# A nanobody interface with a HicA family toxin

The target is a type II toxin-antitoxin system HicA family toxin from *Piscirickettsia salmonis*.

Target sequence: MWFLLLSDKLDYNINIVTELMPISGKSVIRQLEKYGWKHTRTSGSHHIMKKQGLPPISVPVHANRDLGRGILKKIEKATGVTFE

Starting nanobody, numbered sequentially along its chain: QVQLQESGGGLVQAGGSLRLSCAASGSNVSKYNRTWYRQAPGKQREWVATMMFDNEAFYASSVEGRFTLSRDNAKNTVYLQMNSLKPEDTAVYYCNLARGADEYWGQGTQVTVSS

Computed backbone of the complex, before any changes:
Amino acid sequence: MWFLLLSDKLDYNINIVTELMPISGKSVIRQLEKYGWKHTRTSGSHHIMKKQGLPPISVPVHANRDLGRGILKKIEKATGVTFE
Amino acid sequence: QVQLQESGGGLVQAGGSLRLSCAASGSNVSKYNRTWYRQAPGKQREWVATMMFDNEAFYASSVEGRFTLSRDNAKNTVYLQMNSLKPEDTAVYYCNLARGADEYWGQGTQVTVSS
Repeated sequence: MWFLLLSDKLDYNINIVTELMPISGKSVIRQLEKYGWKHTRTSGSHHIMKKQGLPPISVPVHANRDLGRGILKKIEKATGVTFE
Repeated sequence: QVQLQESGGGLVQAGGSLRLSCAASGSNVSKYNRTWYRQAPGKQREWVATMMFDNEAFYASSVEGRFTLSRDNAKNTVYLQMNSLKPEDTAVYYCNLARGADEYWGQGTQVTVSS
């Protein structure tokens, strides 16, 4: 069975999680700033972001390269932000 | 896989101190943030403090100056020293480790601060 014959919402939910748009670390930081996250410092390639009441997060920045999907999912889960 | 075990909770009078421990098992656990959360009855779970992967500590404003994080690399354990405890600190304290998209949680340890 290479694919489902009928589209189910449960299967689409799984696929939605895995089909995030490609986005760079720089763009994620800019969008996070719109949602009240502030850049505090950098540790190597990681930019540390803070928002009151939430744990700090790190966003890796490698020029204009896109974030890996696993890292992007982690940031979305930790912040509640969906990136575009 | 990673397993987390909290310990050190108990009953203490206001103004007292406790030290919580979060022991981690699993490979390469020191490369990831270790975070403390707490949840009081009827309230949402709230962030308390995070030991970052680079060993810098961050604290919620409600605990800053009273709580201190430290780490013992030989035991893969992060400690939360809680001083000047208040009744508002009463909660179940949970340890968290995030590795990529996966999160690992301990079972929690109860802290009760009486007046």

Every structure and binding outcome here is predicted from a computed model, and none is measured.

## CDR2 and the target's strands and loop

Benchmarked against the starting design, which is the first baseline, the variant changing aspartate 54 to lysine ranks far lower for predicted binding. In CDR2, Asp54 forms a salt bridge with the target's Arg41 and a hydrogen bond to its Ser43. The variant has no reliable docking position, but the likely problem is a positive charge placed beside an arginine.

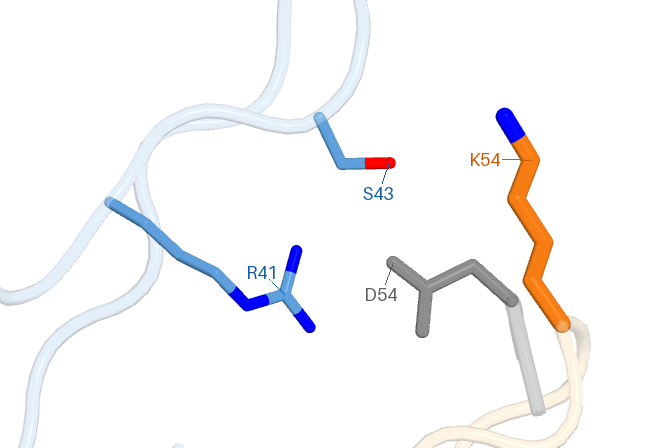
Aspartate 54 to lysine, overlaid on the baseline pose near Arg41 and Ser43, with the old side chain gray, the new one orange and target residues blue. Each close-up shows one of several predicted models, with close polar atoms joined by dashes; only those that persist from model to model count as bonds in the text.

For phenylalanine 58 to leucine, the predicted verdict is much worse. This CDR2 ring rests against the target's Ile48, Lys50 and Pro56, and without it the model cannot place the binder with confidence. Leucine is also hydrophobic, so the site may need the broad, flat face of a ring.

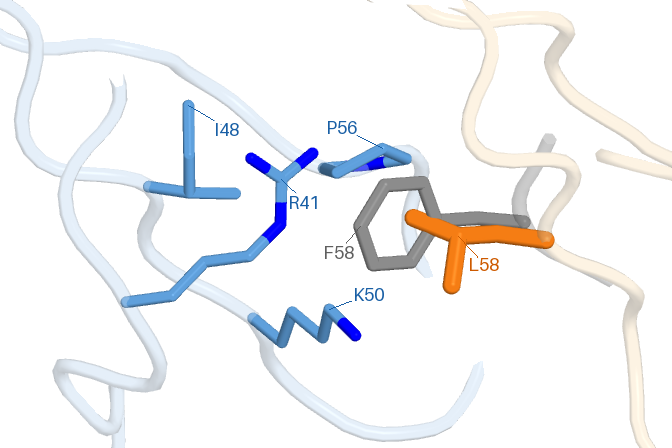
Phenylalanine 58 to leucine, with the target's Arg41, Ile48, Lys50 and Pro56.

Once threonine 50 is changed to leucine, the modelled interaction is severely undermined. Thr50 of CDR2 sits against Pro56, in a target loop that the framework residues Tyr37 and Trp47 also touch. No dependable pose emerges, perhaps because a larger side chain crowds this close fit.

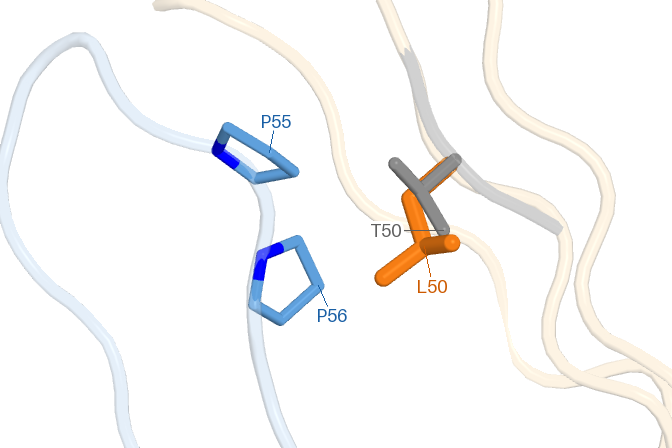
Threonine 50 to leucine, overlaid on the baseline pose beside the target's Pro55 and Pro56.

## CDR2 and the helix-facing CDR3

Introducing phenylalanine 58 to arginine together with alanine 98 to leucine sharply decreases predicted affinity, and leaves the binding geometry uncertain. Arginine replaces the ring with a positive charge near the target's Lys50. Leucine adds bulk in CDR3, where Ala98 only grazes Lys74 of the target's helix. Either edit could be responsible.

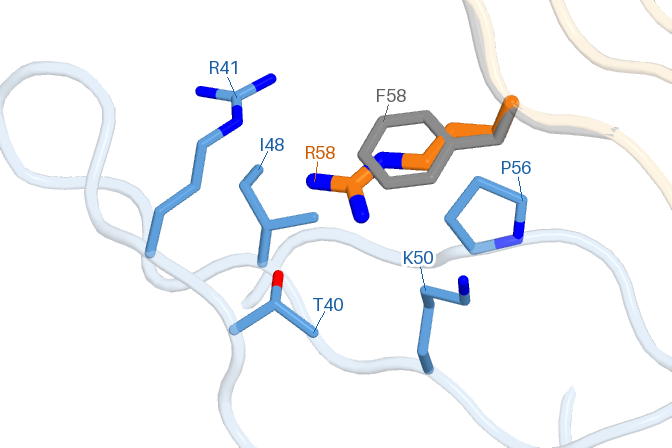
Phenylalanine 58 to arginine, overlaid on the baseline pose among the target's Arg41, Ile48, Lys50 and Pro56.

The variant combining glycine 100 to alanine with glutamate 103 to leucine ranks below the baseline for predicted binding. In CDR3, Gly100 brushes the target's Gly70 and Lys74, while Glu103 forms a salt bridge with Lys77. The new pose is unresolved. Leucine cannot supply that charge pair and alanine may restrict the loop, but their effects cannot be separated.

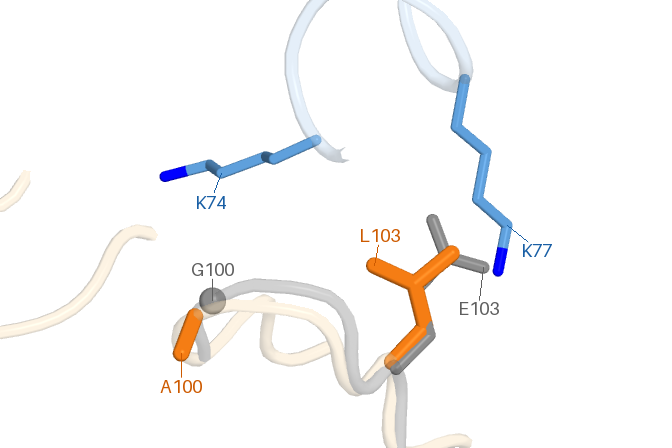
Glycine 100 to alanine and glutamate 103 to leucine, overlaid on the baseline pose near the target's Lys74 and Lys77.

Phenylalanine 58 to isoleucine with glycine 100 to tyrosine is, in a word, worse in the prediction. The pair removes the ring from the target's Ile48, Lys50 and Pro56 and puts a large side chain where glycine skims the helix. The model settles on no convincing arrangement, and both edits are plausible causes.

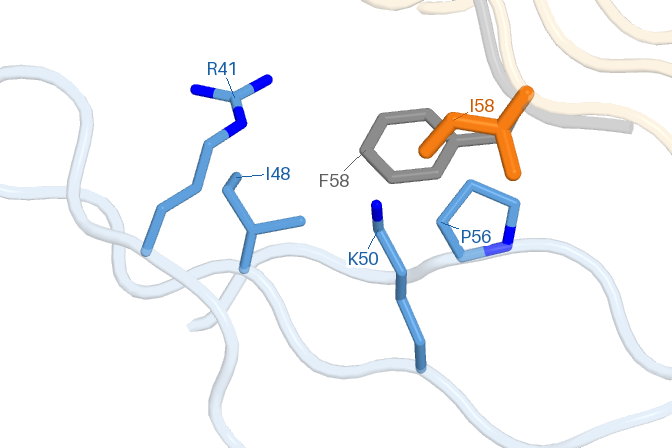
Phenylalanine 58 to isoleucine, with the target's Arg41, Ile48, Lys50 and Pro56.

Once phenylalanine 58 becomes tyrosine and alanine 98 becomes aspartate, the predicted interaction is strengthened, and this variant becomes the baseline. Tyr58 keeps a ring against the target's Lys50 and Pro56 and adds a hydrogen bond to Arg41, although the Ile48 contact drops away. Asp98 lies against the target's Lys74 and makes a backbone hydrogen bond with it, bringing negative charge to a lysine-rich helix. The binder's Glu56 meanwhile loses its salt bridge with Arg41. The new contacts seem to outweigh the losses, but neither edit can take sole credit.

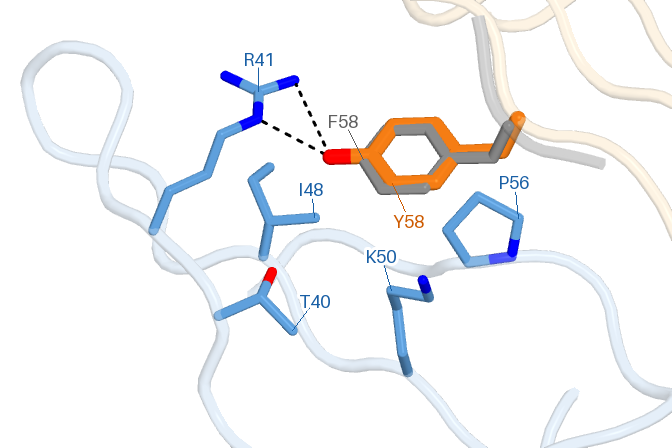
Phenylalanine 58 to tyrosine, with the target's Thr40, Arg41, Ile48, Lys50 and Pro56.

Introducing threonine 50 to isoleucine and phenylalanine 53 to leucine greatly lowers predicted affinity, with no trustworthy pose. Isoleucine enlarges the side chain facing the target's Pro56, as leucine did. The other edit removes a CDR2 ring that covers the target's Ser43, His46 and Ile48. Crowding, lost surface or both could account for the result.

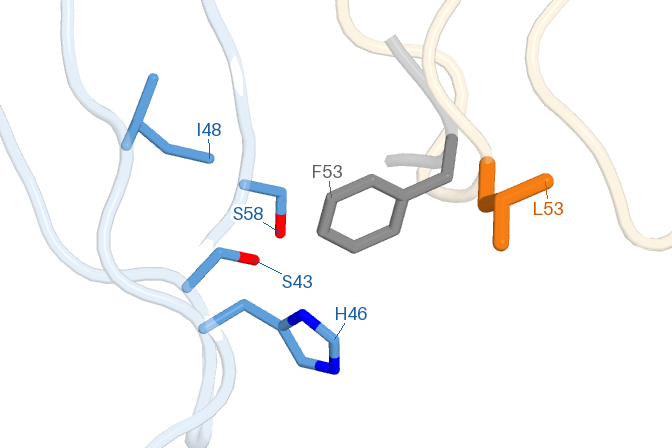
Phenylalanine 53 to leucine, with the target's Ser43, His46, Ile48 and Ser58.

## Around the target's Arg41 and Lys74

Compared with the baseline, the glutamate 56 to valine variant ranks higher for predicted binding and is carried forward. Glu56 in CDR2 still leans on the target's Arg41 but no longer pairs with its charge. Valine keeps the contact, and may help by sparing the cost of stripping water from an unpaired carboxylate.

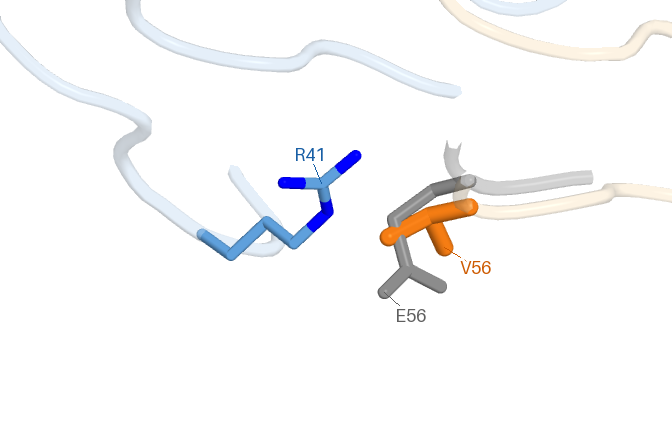
Glutamate 56 to valine, beside the target's Arg41.

The predicted verdict on asparagine 33 to aspartate is better, and the edit joins the baseline. This CDR1 position trades a faint contact with the target's Pro56 for an equally faint one with Lys74. Such light contacts do not explain the gain, though longer-range attraction to the lysine may contribute.

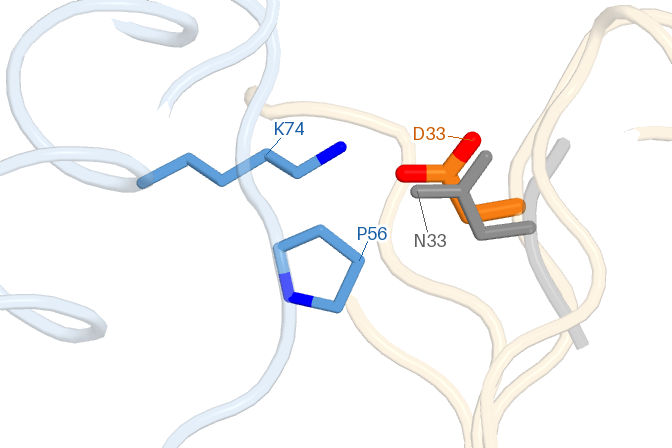
Asparagine 33 to aspartate, with the target's Pro56 and Lys74.

## The CDR2 contacts near Ile48

Once methionine 52 is changed to glycine, the modelled interaction is weakened. Met52 lies across the target's Ile48 and Pro56, whereas glycine makes no lasting contact. The binder's Tyr58 now reaches Ile48, but this apparently does not make up for the missing nonpolar side chain.

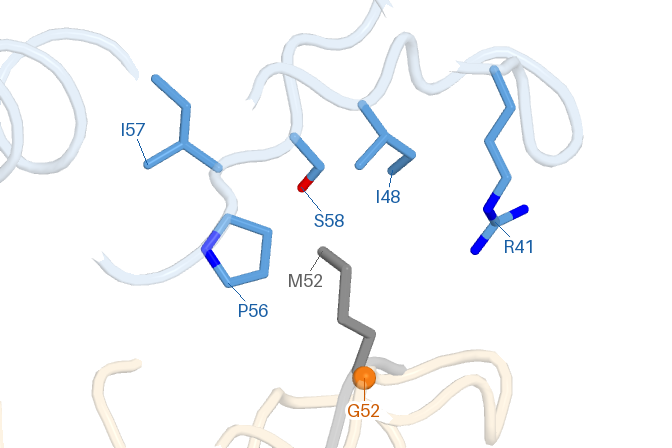
Methionine 52 to glycine, with the target's Arg41, Ile48, Pro56, Ile57 and Ser58.

Introducing aspartate 54 to tyrosine with valine 56 to isoleucine decreases predicted affinity by a large margin. Tyr54 gives up the bonds to the target's Arg41 and Ser43, lying instead against His46 and Ile48 and hydrogen bonding to Ser58. Ile56 only skims Arg41 and Ser43.

The rest of the interface shifts too. The binder's Asp33 gains a salt bridge with Lys74, Tyr58 reaches Ile48, and Met52 moves from Ile48 to the target's Ser58. Its Trp47 loses Gly53, and Phe53 loses Ser43. The new contacts seem a poor exchange for the original grip on Arg41, though the two edits are not tested apart.

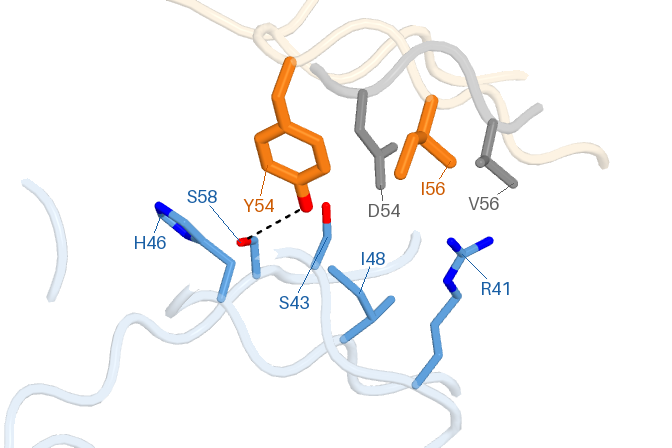
Aspartate 54 to tyrosine and valine 56 to isoleucine, with the target's Arg41, Ser43, His46, Ile48 and Ser58.

## The helix lysines

Set against the baseline, the glutamate 103 to tyrosine variant ranks lower for predicted binding. Tyrosine rests on the target's Lys74 and gives up the salt bridge with Lys77. The binder's Asp98, which also bridges to Lys77 in the current baseline, switches its salt bridge to Lys74, and Gly100 takes over its backbone hydrogen bond to Lys74. Lys77 thus loses both acidic partners, a likely reason for the decline.

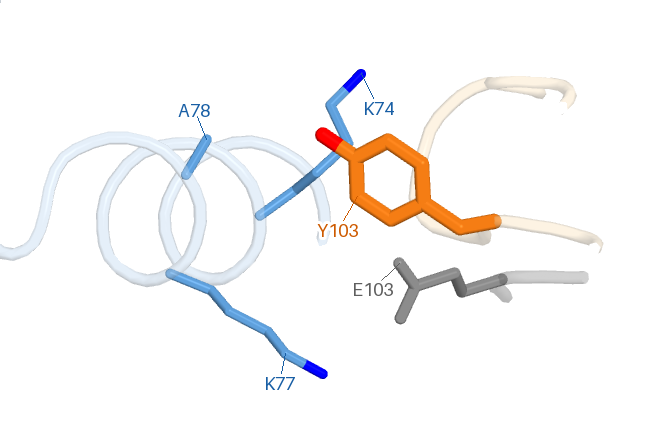
Glutamate 103 to tyrosine, with the target's Lys74, Lys77 and Ala78.

## The CDR2 rings and their neighbours

Phenylalanine 53 to histidine comes out worse in the prediction. Phenylalanine covers the target's Ser43, His46 and Ile48, but histidine holds no stable contact with the target. Its smaller, more polar ring is probably a poor match for this patch.

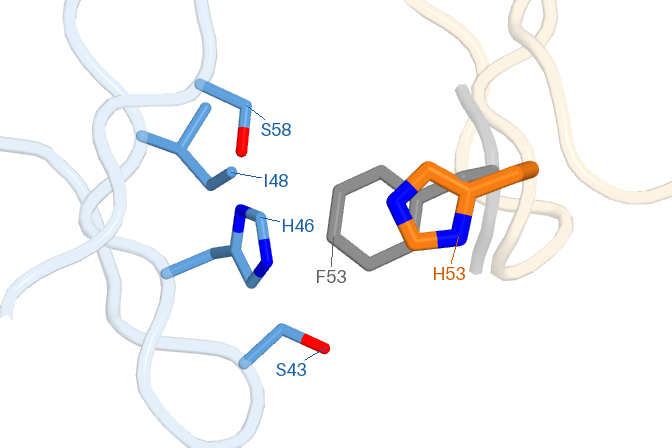
Phenylalanine 53 to histidine, with the target's Ser43, His46, Ile48 and Ser58.

Once aspartate 54 becomes glutamate and tyrosine 58 becomes glutamine, the predicted interaction is badly undermined, and the binder's placement is in doubt. Glutamate keeps the charge but adds length, which may misalign it with the target's Arg41 and Ser43. Glutamine can hydrogen bond but offers no ring to Lys50 and Pro56. The blame cannot be divided between them.

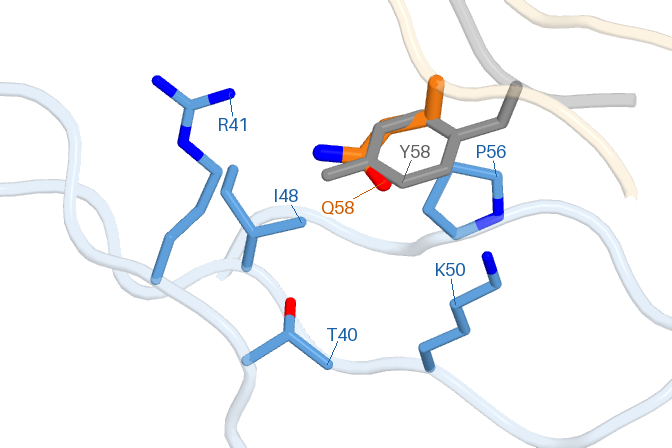
Tyrosine 58 to glutamine, with the target's Thr40, Arg41, Ile48, Lys50 and Pro56.

Introducing tyrosine 58 to histidine leaves predicted affinity about the same, and the baseline keeps tyrosine. Histidine preserves the hydrogen bond to the target's Arg41 and the contacts with Lys50 and Pro56, while the binder's Asp54 fits more closely against Ser43. Unlike position 53, this site appears to accept a small polar ring, perhaps because a hydrogen-bonding partner is within reach.

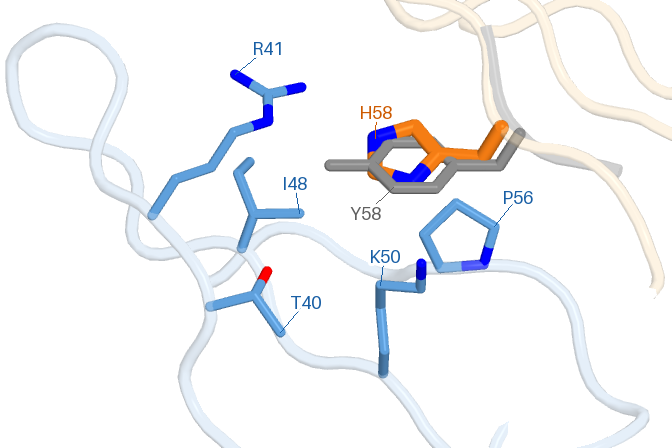
Tyrosine 58 to histidine, with the target's Thr40, Arg41, Ile48, Lys50 and Pro56.

## The whole interface

The best design carries four edits: asparagine 33 to aspartate, glutamate 56 to valine, phenylalanine 58 to tyrosine and alanine 98 to aspartate. It ranks far above the start for predicted binding, and its interface is modelled with confidence.

Final sequence: QVQLQESGGGLVQAGGSLRLSCAASGSNVSKYDRTWYRQAPGKQREWVATMMFDNVAYYASSVEGRFTLSRDNAKNTVYLQMNSLKPEDTAVYYCNLDRGADEYWGQGTQVTVSS

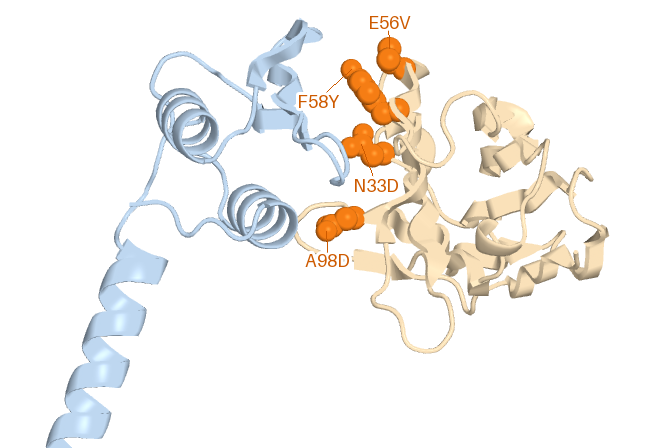
The final complex, with the target pale blue, the binder pale orange and the side chains that differ from the start as orange spheres.

The predictions favor a binder that fits closely over the target's Ile48 and its loop from Gly53 to Pro56. The framework's Tyr37 and Trp47, never varied here, hold the loop. CDR2 completes the fit with a small threonine at 50, a nonpolar methionine at 52 and phenylalanine at 53. Position 58 does best with a flat ring that can hydrogen bond to the target's Arg41, either tyrosine or histidine.

The predictions also favor well-placed negative charge: the binder's Asp54 at Arg41 and Ser43, Asp98 and Glu103 at the helix bearing Lys74 and Lys77, and Asp33 near Lys74. At position 56, compact valine is preferred to an unpaired glutamate.

They argue against a positive charge at 54, extra bulk at 50, glycine at 52, a polar ring at 53, side chains without a ring at 58, and giving up the acid at 103. Replacing Gly100 also fares poorly, though it is tested only alongside other edits.